User: The target is a bacterial phosphoribosyl-AMP cyclohydrolase: MSEPTSPSTASEKAGPSAGEGPDFNKGGGILPAVAQDAQTGEVLMLAYMNAESYAETLATGRAVYFSRSRKRLWRKGEESGNVQLVREIRIDCDGDAILLKVEQVGGAACHTGHRSCFYRRVTERGLEVMGTPVFDPSQVYGKKGG
The starting design is a 66-residue minibinder: SEEIIEEVFDEYGLSKRDRRIVRKELRKYMRRARRNNGISKNPEFFRGVVAFIVREYLKKKRKAQQ

Structure prediction before any mutation:
Amino acid sequence: MSEPTSPSTASEKAGPSAGEGPDFNKGGGILPAVAQDAQTGEVLMLAYMNAESYAETLATGRAVYFSRSRKRLWRKGEESGNVQLVREIRIDCDGDAILLKVEQVGGAACHTGHRSCFYRRVTERGLEVMGTPVFDPSQVYGKKGG
Amino acid sequence: SEEIIEEVFDEYGLSKRDRRIVRKELRKYMRRARRNNGISKNPEFFRGVVAFIVREYLKKKRKAQQ
């Protein structure tokens, strides 16, 4: 009962190139997507994609997410111009998580002004803010900025 | 880009009927992309969206036959 290294024994899955994409039969059709700075390797944010947003990301080369709260496509940076230009896409081993290697136009991926949404470190004494925002969110703050 | 579409369709062995349906769906995505953000010039991404749409179509077709 060895682990198959060939699809001939495990299932009738995947045509030649199709097995390489995300499996939107999982996660109720909505999969996590991590945006990572293509040059520095910094993890910028975690968001979600469905089949439609993933297809549009491929078609445009720009990150398109699915907003679970608004139940619609979220074209990151569409209004501000601070788009995420996709340089490479990777899929995890189970096909249910997506890694986008991006160039973050405008510097900040987070509405708080920080380059990364992961700017708070968990410590024994609470959350520690790491780094500084590239802009002052109180001066630029629109509640639903792109 | 028509060459890429034909190559992917050949890889999946799509019937003439399947090709017409998939092309209609592909055009819908490309029109939306053109309208909103423009079309990527990266041929690997274009091949990716064609293959993805084929896969999603075939999955739906298989489920409808069950």
How does it sit on the target?

Advisor: The structures and binding effects described here are all computed, not measured. The binder's third helix lays Phe45, Val49 and Phe52 across a largely nonpolar target patch around Ala55 and Leu58. Further along, its Arg55, Lys59 and Lys63 make polar contacts with the target's Ala18, Asp23 and Asn25, respectively. From the second helix, Tyr29 rests on target Ala55 and Arg32 forms a salt bridge with target Glu52. The binder loop between these helices runs past target Ala59, Thr60, Arg62 and Arg75.

User: With that design as the parent, what does the binder change Phe45→Tyr do?

Advisor: The modelled interface deteriorates. Phe45 nestles against target Leu58, Gly61 and Val86, whereas the mutant cannot be placed reliably. The added hydroxyl may be costly to bury in such nonpolar surroundings.

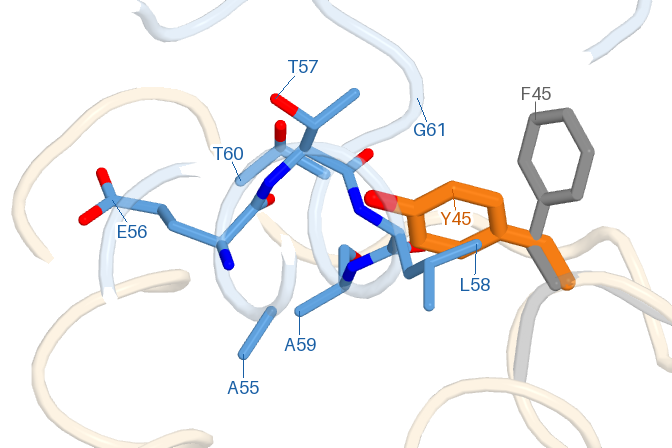
Phe45→Tyr laid onto the parent's pose, with the old side chain gray, the new one orange and target residues, including Leu58 and Gly61, blue. The close-ups each come from a single predicted structure, whose polar contacts are dashed; the text follows the consensus of the predictions, so the two can differ.

User: And Glu11→Leu?

Advisor: It makes the modelled interface deteriorate. Glu11, in the first helix, only grazes target Pro16 and Ser17, and the mutant's position is uncertain. So faint a contact does not explain the result.

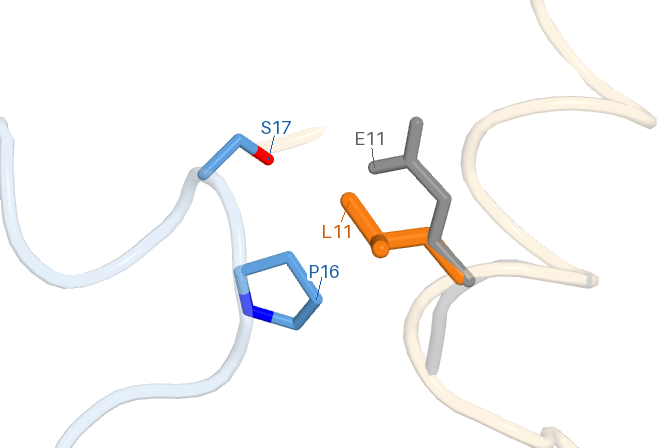
Glu11→Leu on the parent's pose, near target Pro16 and Ser17.

User: What about Ala33→Leu/Phe45→Glu?

Advisor: With this pair the modelled interface deteriorates. Ala33, in the second helix, brushes target Ala59 and Thr60, while Phe45 covers Leu58 and Val86. No dependable arrangement emerges for the mutant. A charge on that nonpolar patch is a plausible cause, but the larger leucine could contribute.

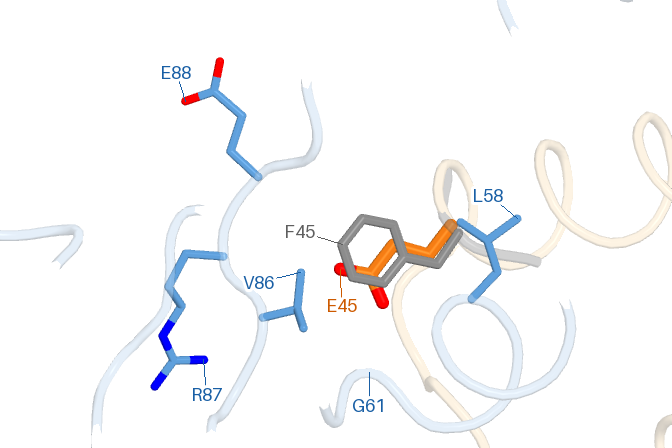
Phe45→Glu on the parent's pose, beside target Leu58, Gly61 and Val86.

User: How does Asn36→Thr/Gly38→Val fare?

Advisor: The modelled interface deteriorates. In the parent's loop, Asn36 leans on target Arg75 and Gly38 skims Ala59 and Thr60. Both replacements branch close to the backbone and might restrict how the loop bends, though their contacts cannot be trusted.

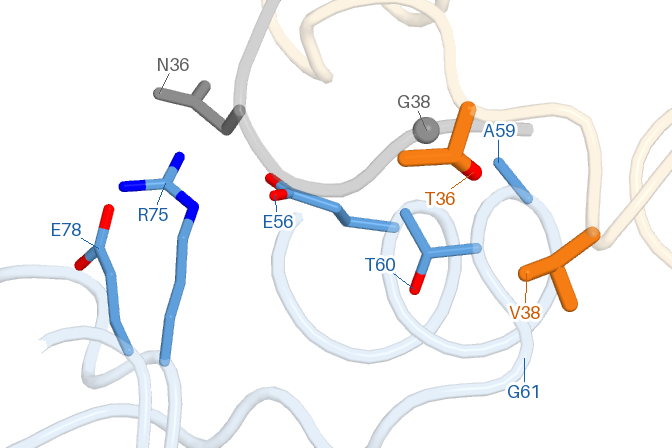
Asn36→Thr/Gly38→Val on the parent's pose, with target Ala59, Thr60 and Arg75.

User: And Phe45→Ser/Phe52→Met?

Advisor: Here the modelled interface deteriorates too. The parent's Phe52 sits among target Phe24, Ala51, Tyr54 and Ala55, and its Phe45 covers the neighbouring patch. The mutant has no settled placement. Removing both rings probably sacrifices nonpolar burial, but their effects cannot be separated.

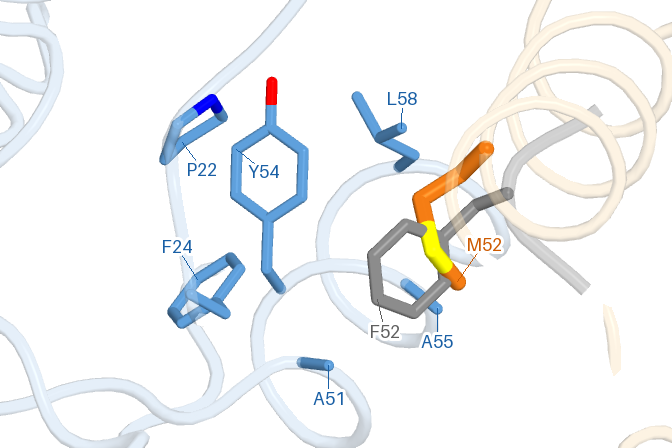
Phe52→Met among target Phe24, Ala51, Tyr54 and Ala55.

User: What happens with Arg55→Trp?

Advisor: The modelled interface deteriorates. The binder's Arg55 donates a hydrogen bond to the backbone of target Ala18. Where tryptophan would sit is unclear, but a rigid, uncharged ring may replace arginine's flexible polar reach poorly.

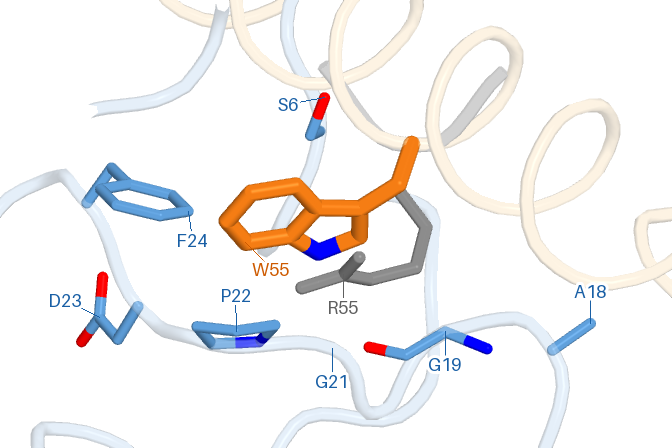
Arg55→Trp near target Ala18, Pro22 and Asp23.

User: What about Asn37→Thr/Gly38→Asn?

Advisor: This mutant's modelled interface deteriorates. The binder's Asn37 lies against target Thr60 and Arg62, with Gly38 at the fringe of the contact. The new residues cannot be located with confidence. Branching at 37 or losing glycine's flexibility at 38 could strain the loop.

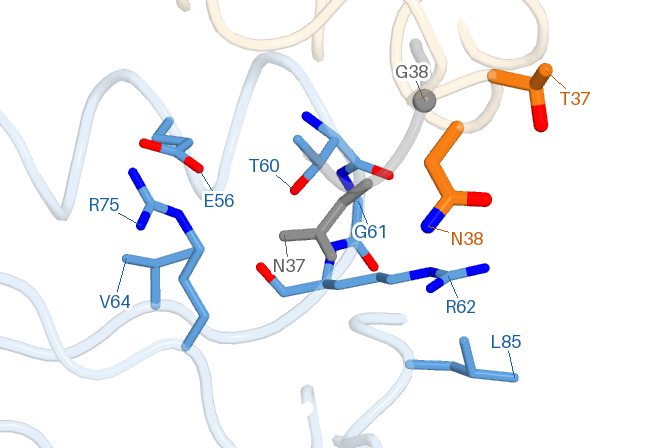
Asn37→Thr/Gly38→Asn on the parent's pose, beside target Thr60 and Arg62.

User: And Phe52→Trp/Arg55→Phe?

Advisor: The modelled interface deteriorates, leaving the binder's placement in doubt. Tryptophan may be too large for Phe52's seat by target Phe24 and Tyr54, and phenylalanine cannot supply arginine's hydrogen bond to target Ala18. Either could be responsible.

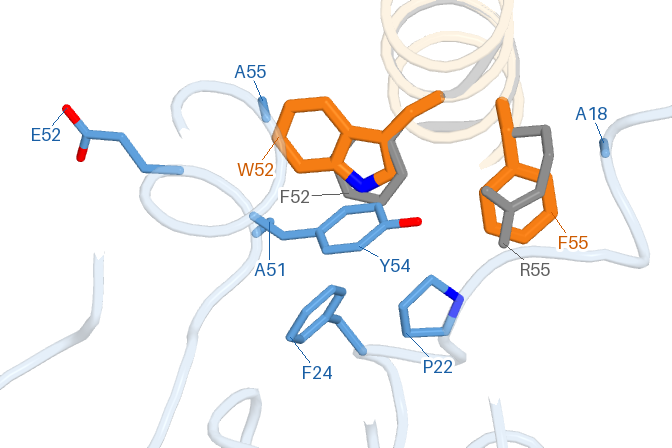
Phe52→Trp/Arg55→Phe on the parent's pose, with target Ala18, Phe24 and Tyr54.

User: How about Ser40→Thr/Phe52→Met?

Advisor: Again the modelled interface deteriorates. The binder's Ser40 shares a backbone-to-backbone hydrogen bond with target Ala59 and touches Thr60. Threonine's branch might disturb that close approach, while methionine lacks the flat face Phe52 offers target Phe24 and Tyr54. The mutant's geometry is too uncertain to tell.

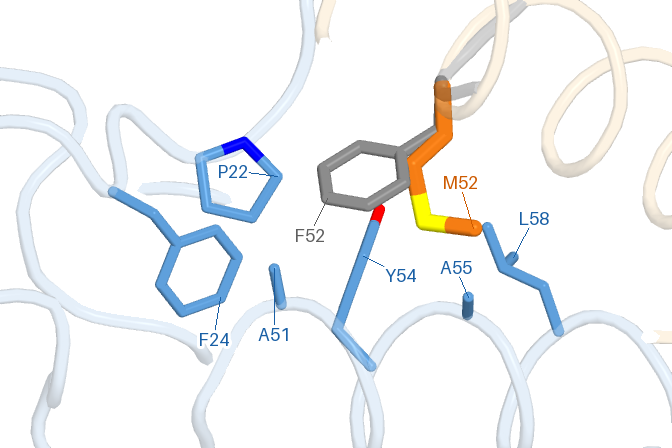
Phe52→Met on the parent's pose, near target Phe24, Tyr54 and Leu58.

User: What does Tyr12→Leu/Phe52→Trp do?

Advisor: The modelled interface deteriorates, with no clear docking arrangement. Tyr12, in the first helix, has only glancing contact with target Ala18, whereas Phe52 is well surrounded. Crowding at 52 is a reasonable suspicion, although the leucine cannot be excluded.

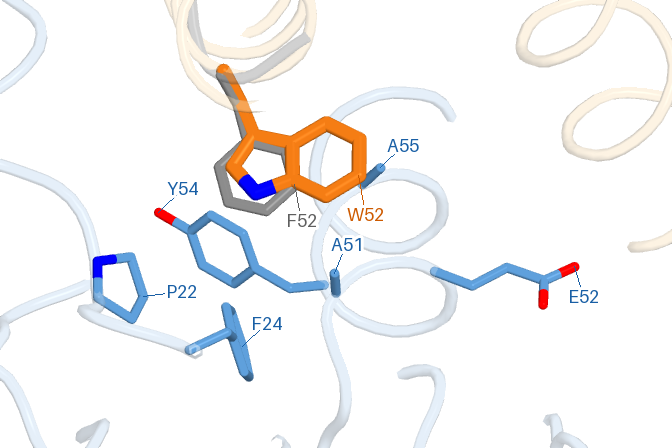
Phe52→Trp on the parent's pose, among target Phe24, Ala51 and Tyr54.

User: And Tyr29→Arg/Arg55→Tyr?

Advisor: Together they make the modelled interface deteriorate. The ring covering target Ala55 becomes a charged chain, and the arginine reaching target Ala18 becomes a stiff ring. Both contacts may suffer, but what replaces them is unresolved.

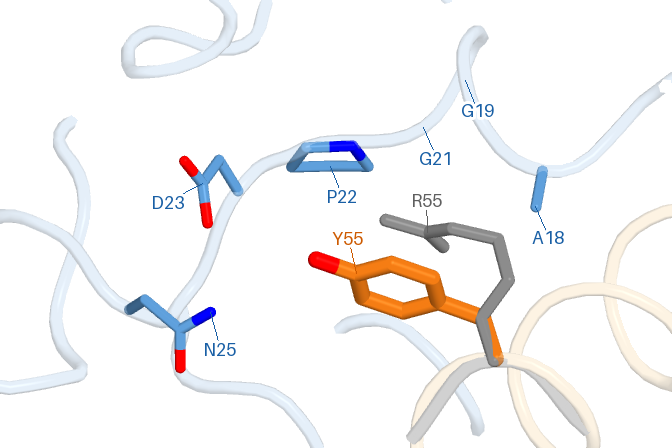
Arg55→Tyr on the parent's pose, by target Ala18, Pro22 and Asp23.

User: What about Asn36→Trp alone?

Advisor: The modelled interface deteriorates. Asn36 meets target Arg75 in the parent, and the mutant finds no convincing fit. Aromatic rings can stack against arginine, so the difficulty may be accommodating this particularly bulky one in the present loop.

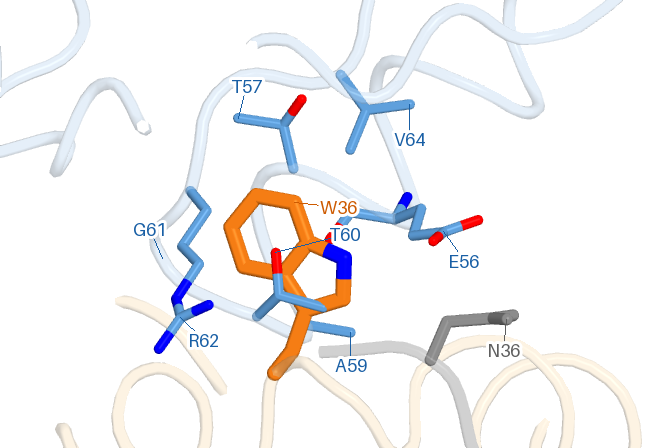
Asn36→Trp on the parent's pose, near target Thr60, Arg62 and Val64.

User: How does Val49→Gln/Lys63→Ser fare?

Advisor: Its modelled interface deteriorates. The binder's Val49 touches target Ala55 and Leu58, and Lys63 hydrogen-bonds to target Asn25. The new contacts are uncertain, but glutamine may be too polar for the first site and serine too short for the second.

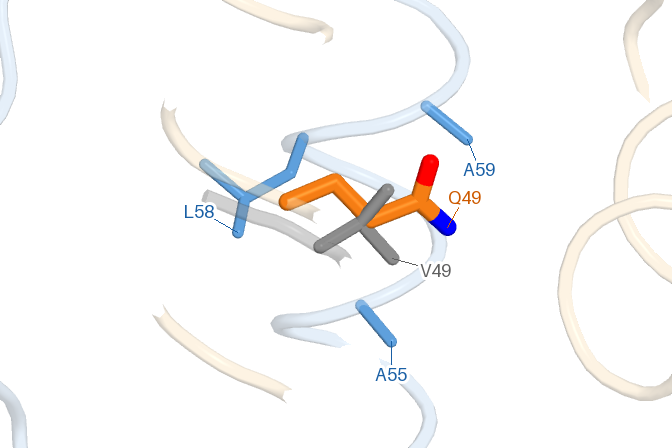
Val49→Gln beside target Ala55, Leu58 and Ala59.

User: And Phe45→Ala?

Advisor: The modelled interface deteriorates, and the binder lacks a well-defined position. A methyl group presumably cannot span target Leu58, Gly61 and Val86 as the ring does. Alongside the tyrosine result, this suggests the site needs both bulk and nonpolar character.

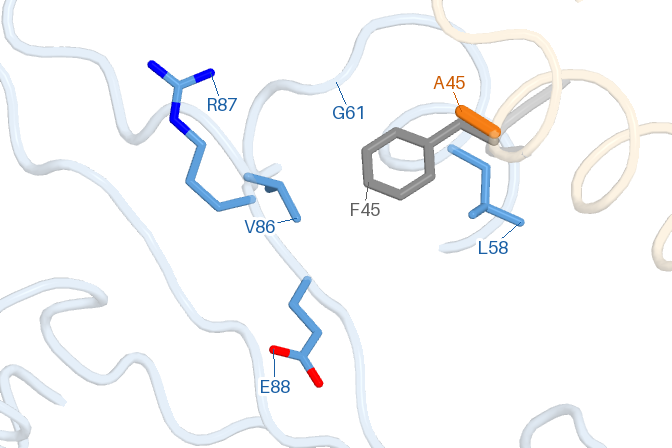
Phe45→Ala on the parent's pose, with target Leu58, Gly61 and Val86.

User: What happens with Tyr29→Glu/Phe52→Pro?

Advisor: The modelled interface deteriorates. Both original rings touch target Ala55, and without them no reliable complex is predicted. Proline may also distort the third helix, while glutamate brings negative charge toward an already acidic target helix.

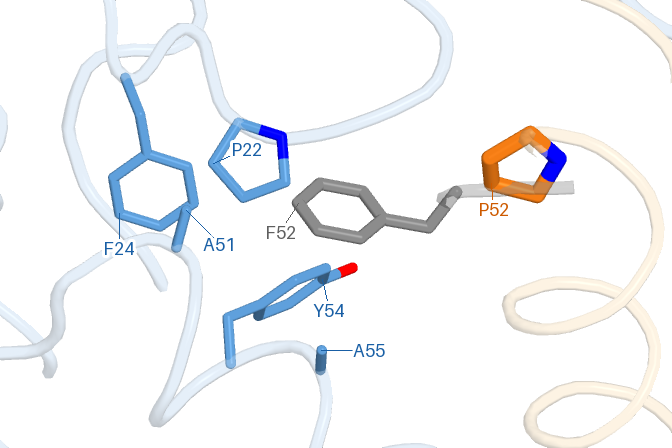
Phe52→Pro near target Phe24, Tyr54 and Ala55.

User: And Asn36→Arg/Ser40→Met?

Advisor: With these the modelled interface deteriorates, so the starting design remains the parent. Arginine could be repelled by target Arg75, which Asn36 touches, and methionine could crowd Ser40's approach to target Ala59 and Thr60. The mutant's placement is too doubtful to confirm either.

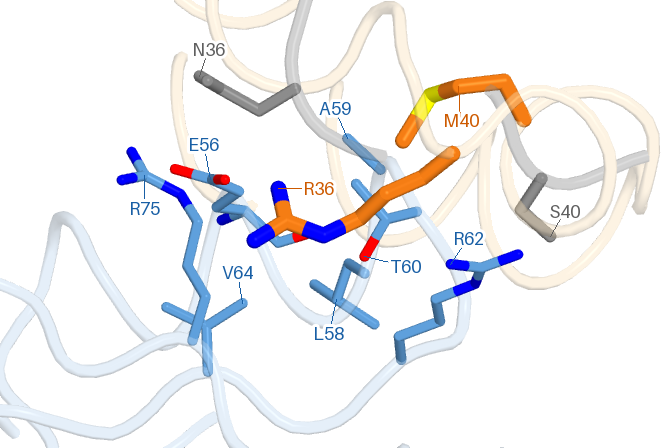
Asn36→Arg/Ser40→Met on the parent's pose, by target Ala59, Thr60 and Arg75.

User: What about Asn37→Gly?

Advisor: The modelled interface improves greatly. Asn37 rests against target Thr60 and Arg62, whereas Gly37 hydrogen-bonds to Arg62 through its backbone. Glycine permits backbone angles that other residues find costly, so it may let the loop settle into a better fit. This mutant becomes the parent.

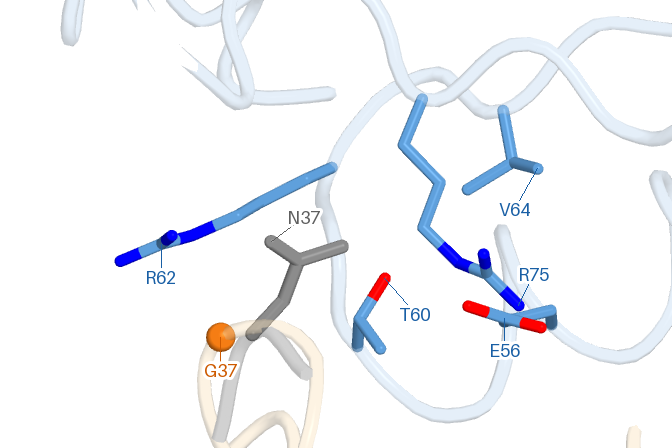
Asn37→Gly beside target Thr60 and Arg62.

User: How does Asn36→Tyr/Val49→Phe fare?

Advisor: The modelled interface improves by a large margin over the Gly37 parent. Where Asn36 meets target Arg75, Tyr36 lies against Arg62, Arg75 and Glu78 and hydrogen-bonds to the backbone of Lys76. Tyrosine plausibly suits this polar surface by offering both a flat face for long side chains and a hydroxyl.

Phe49 keeps valine's contacts with target Ala55 and Leu58 and extends to Ala59, although the binder's Phe45 loses touch with Leu58. Neither change is tested alone, so the gain belongs to the pair, and both carry forward.

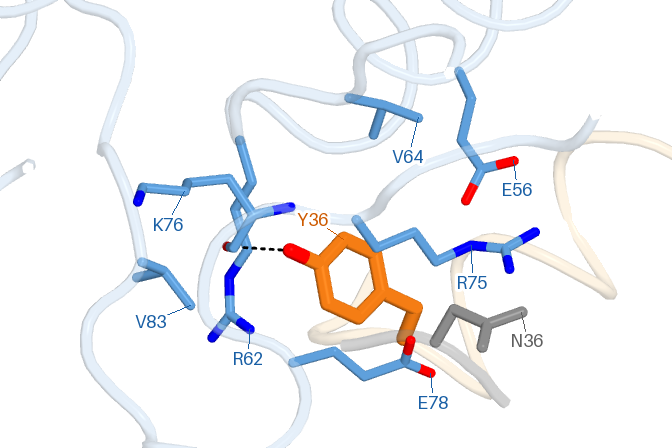
Asn36→Tyr among target Arg62, Arg75, Lys76 and Glu78.

User: And Glu11→Lys/Gly48→Leu?

Advisor: The modelled interface improves, and both changes are kept. Gly48, in the third helix, hardly reaches target Leu58, but Leu48 sits against it, and the binder's Phe52 now touches it too. Neither glutamate nor lysine at 11 holds a lasting target contact here. Fuller burial of Leu58 and a steadier helix are plausible explanations, though a contribution from lysine cannot be ruled out.

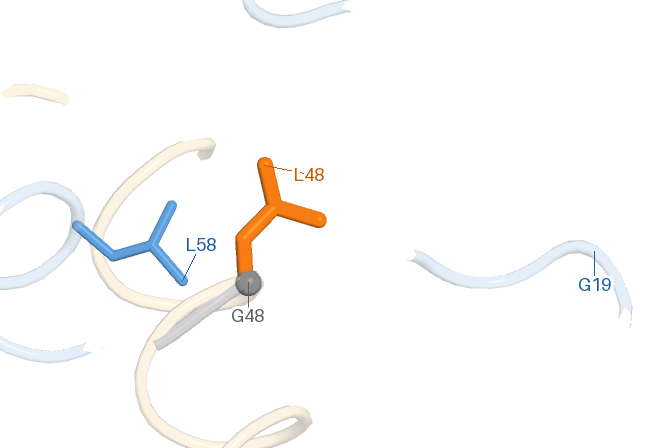
Gly48→Leu near target Gly19 and Leu58.

User: Which design is best overall?

Advisor: It carries Glu11→Lys/Asn36→Tyr/Asn37→Gly/Gly48→Leu/Val49→Phe: SEEIIEEVFDKYGLSKRDRRIVRKELRKYMRRARRYGGISKNPEFFRLFVAFIVREYLKKKRKAQQ
Its modelled interface improves greatly on the starting one and is predicted with confidence.

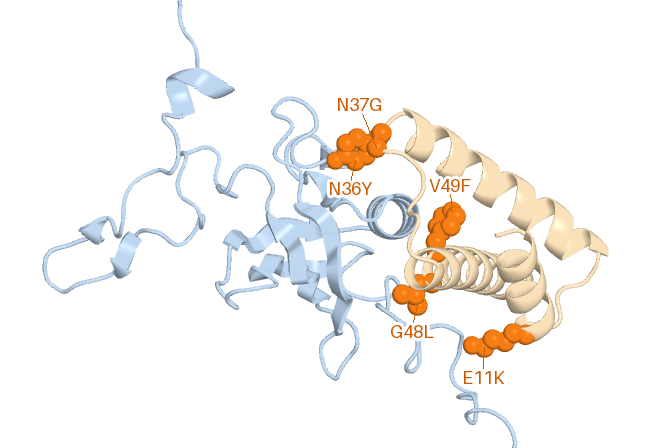
The final complex, with the target pale blue, the binder pale orange and side chains that differ from the start as orange spheres.

User: What does this target want from a binder?

Advisor: The predictions favor a broad nonpolar face on the binder's third helix. Leu48, Phe49 and Phe52 gather around target Leu58, with Phe52 also seated among Phe24, Ala51, Tyr54 and Ala55. The binder's Phe45 covers target Gly61, Val86 and Ile89.

In the binder's loop, they favor glycine at 37, the only gain traced to a single change, although its hydrogen bond to target Arg62 is not evident in the final model. Tyr36 spreads over target Arg62, Val64, Arg75 and Glu78 while bonding to the Lys76 backbone, and the small Ser40 keeps its backbone bond to target Ala59.

Around the rim, they favor partners for the target's acidic residues. The binder's Arg32 forms salt bridges with Glu52 and Glu56, despite lying near target Arg75, and its Tyr29 covers Glu52 and Ala55. Its Arg55 and Tyr12 engage target Glu20.

The predictions argue against shrinking the binder's Phe45 or making it polar, and against tryptophan at 36 or 55 and leucine at 11. Replacing Phe52, Tyr29, Gly38 or Ser40 also looks unfavorable, though that evidence comes only from paired changes. All these cautions come from mutants of the starting design, and may not hold once the loop contains Gly37.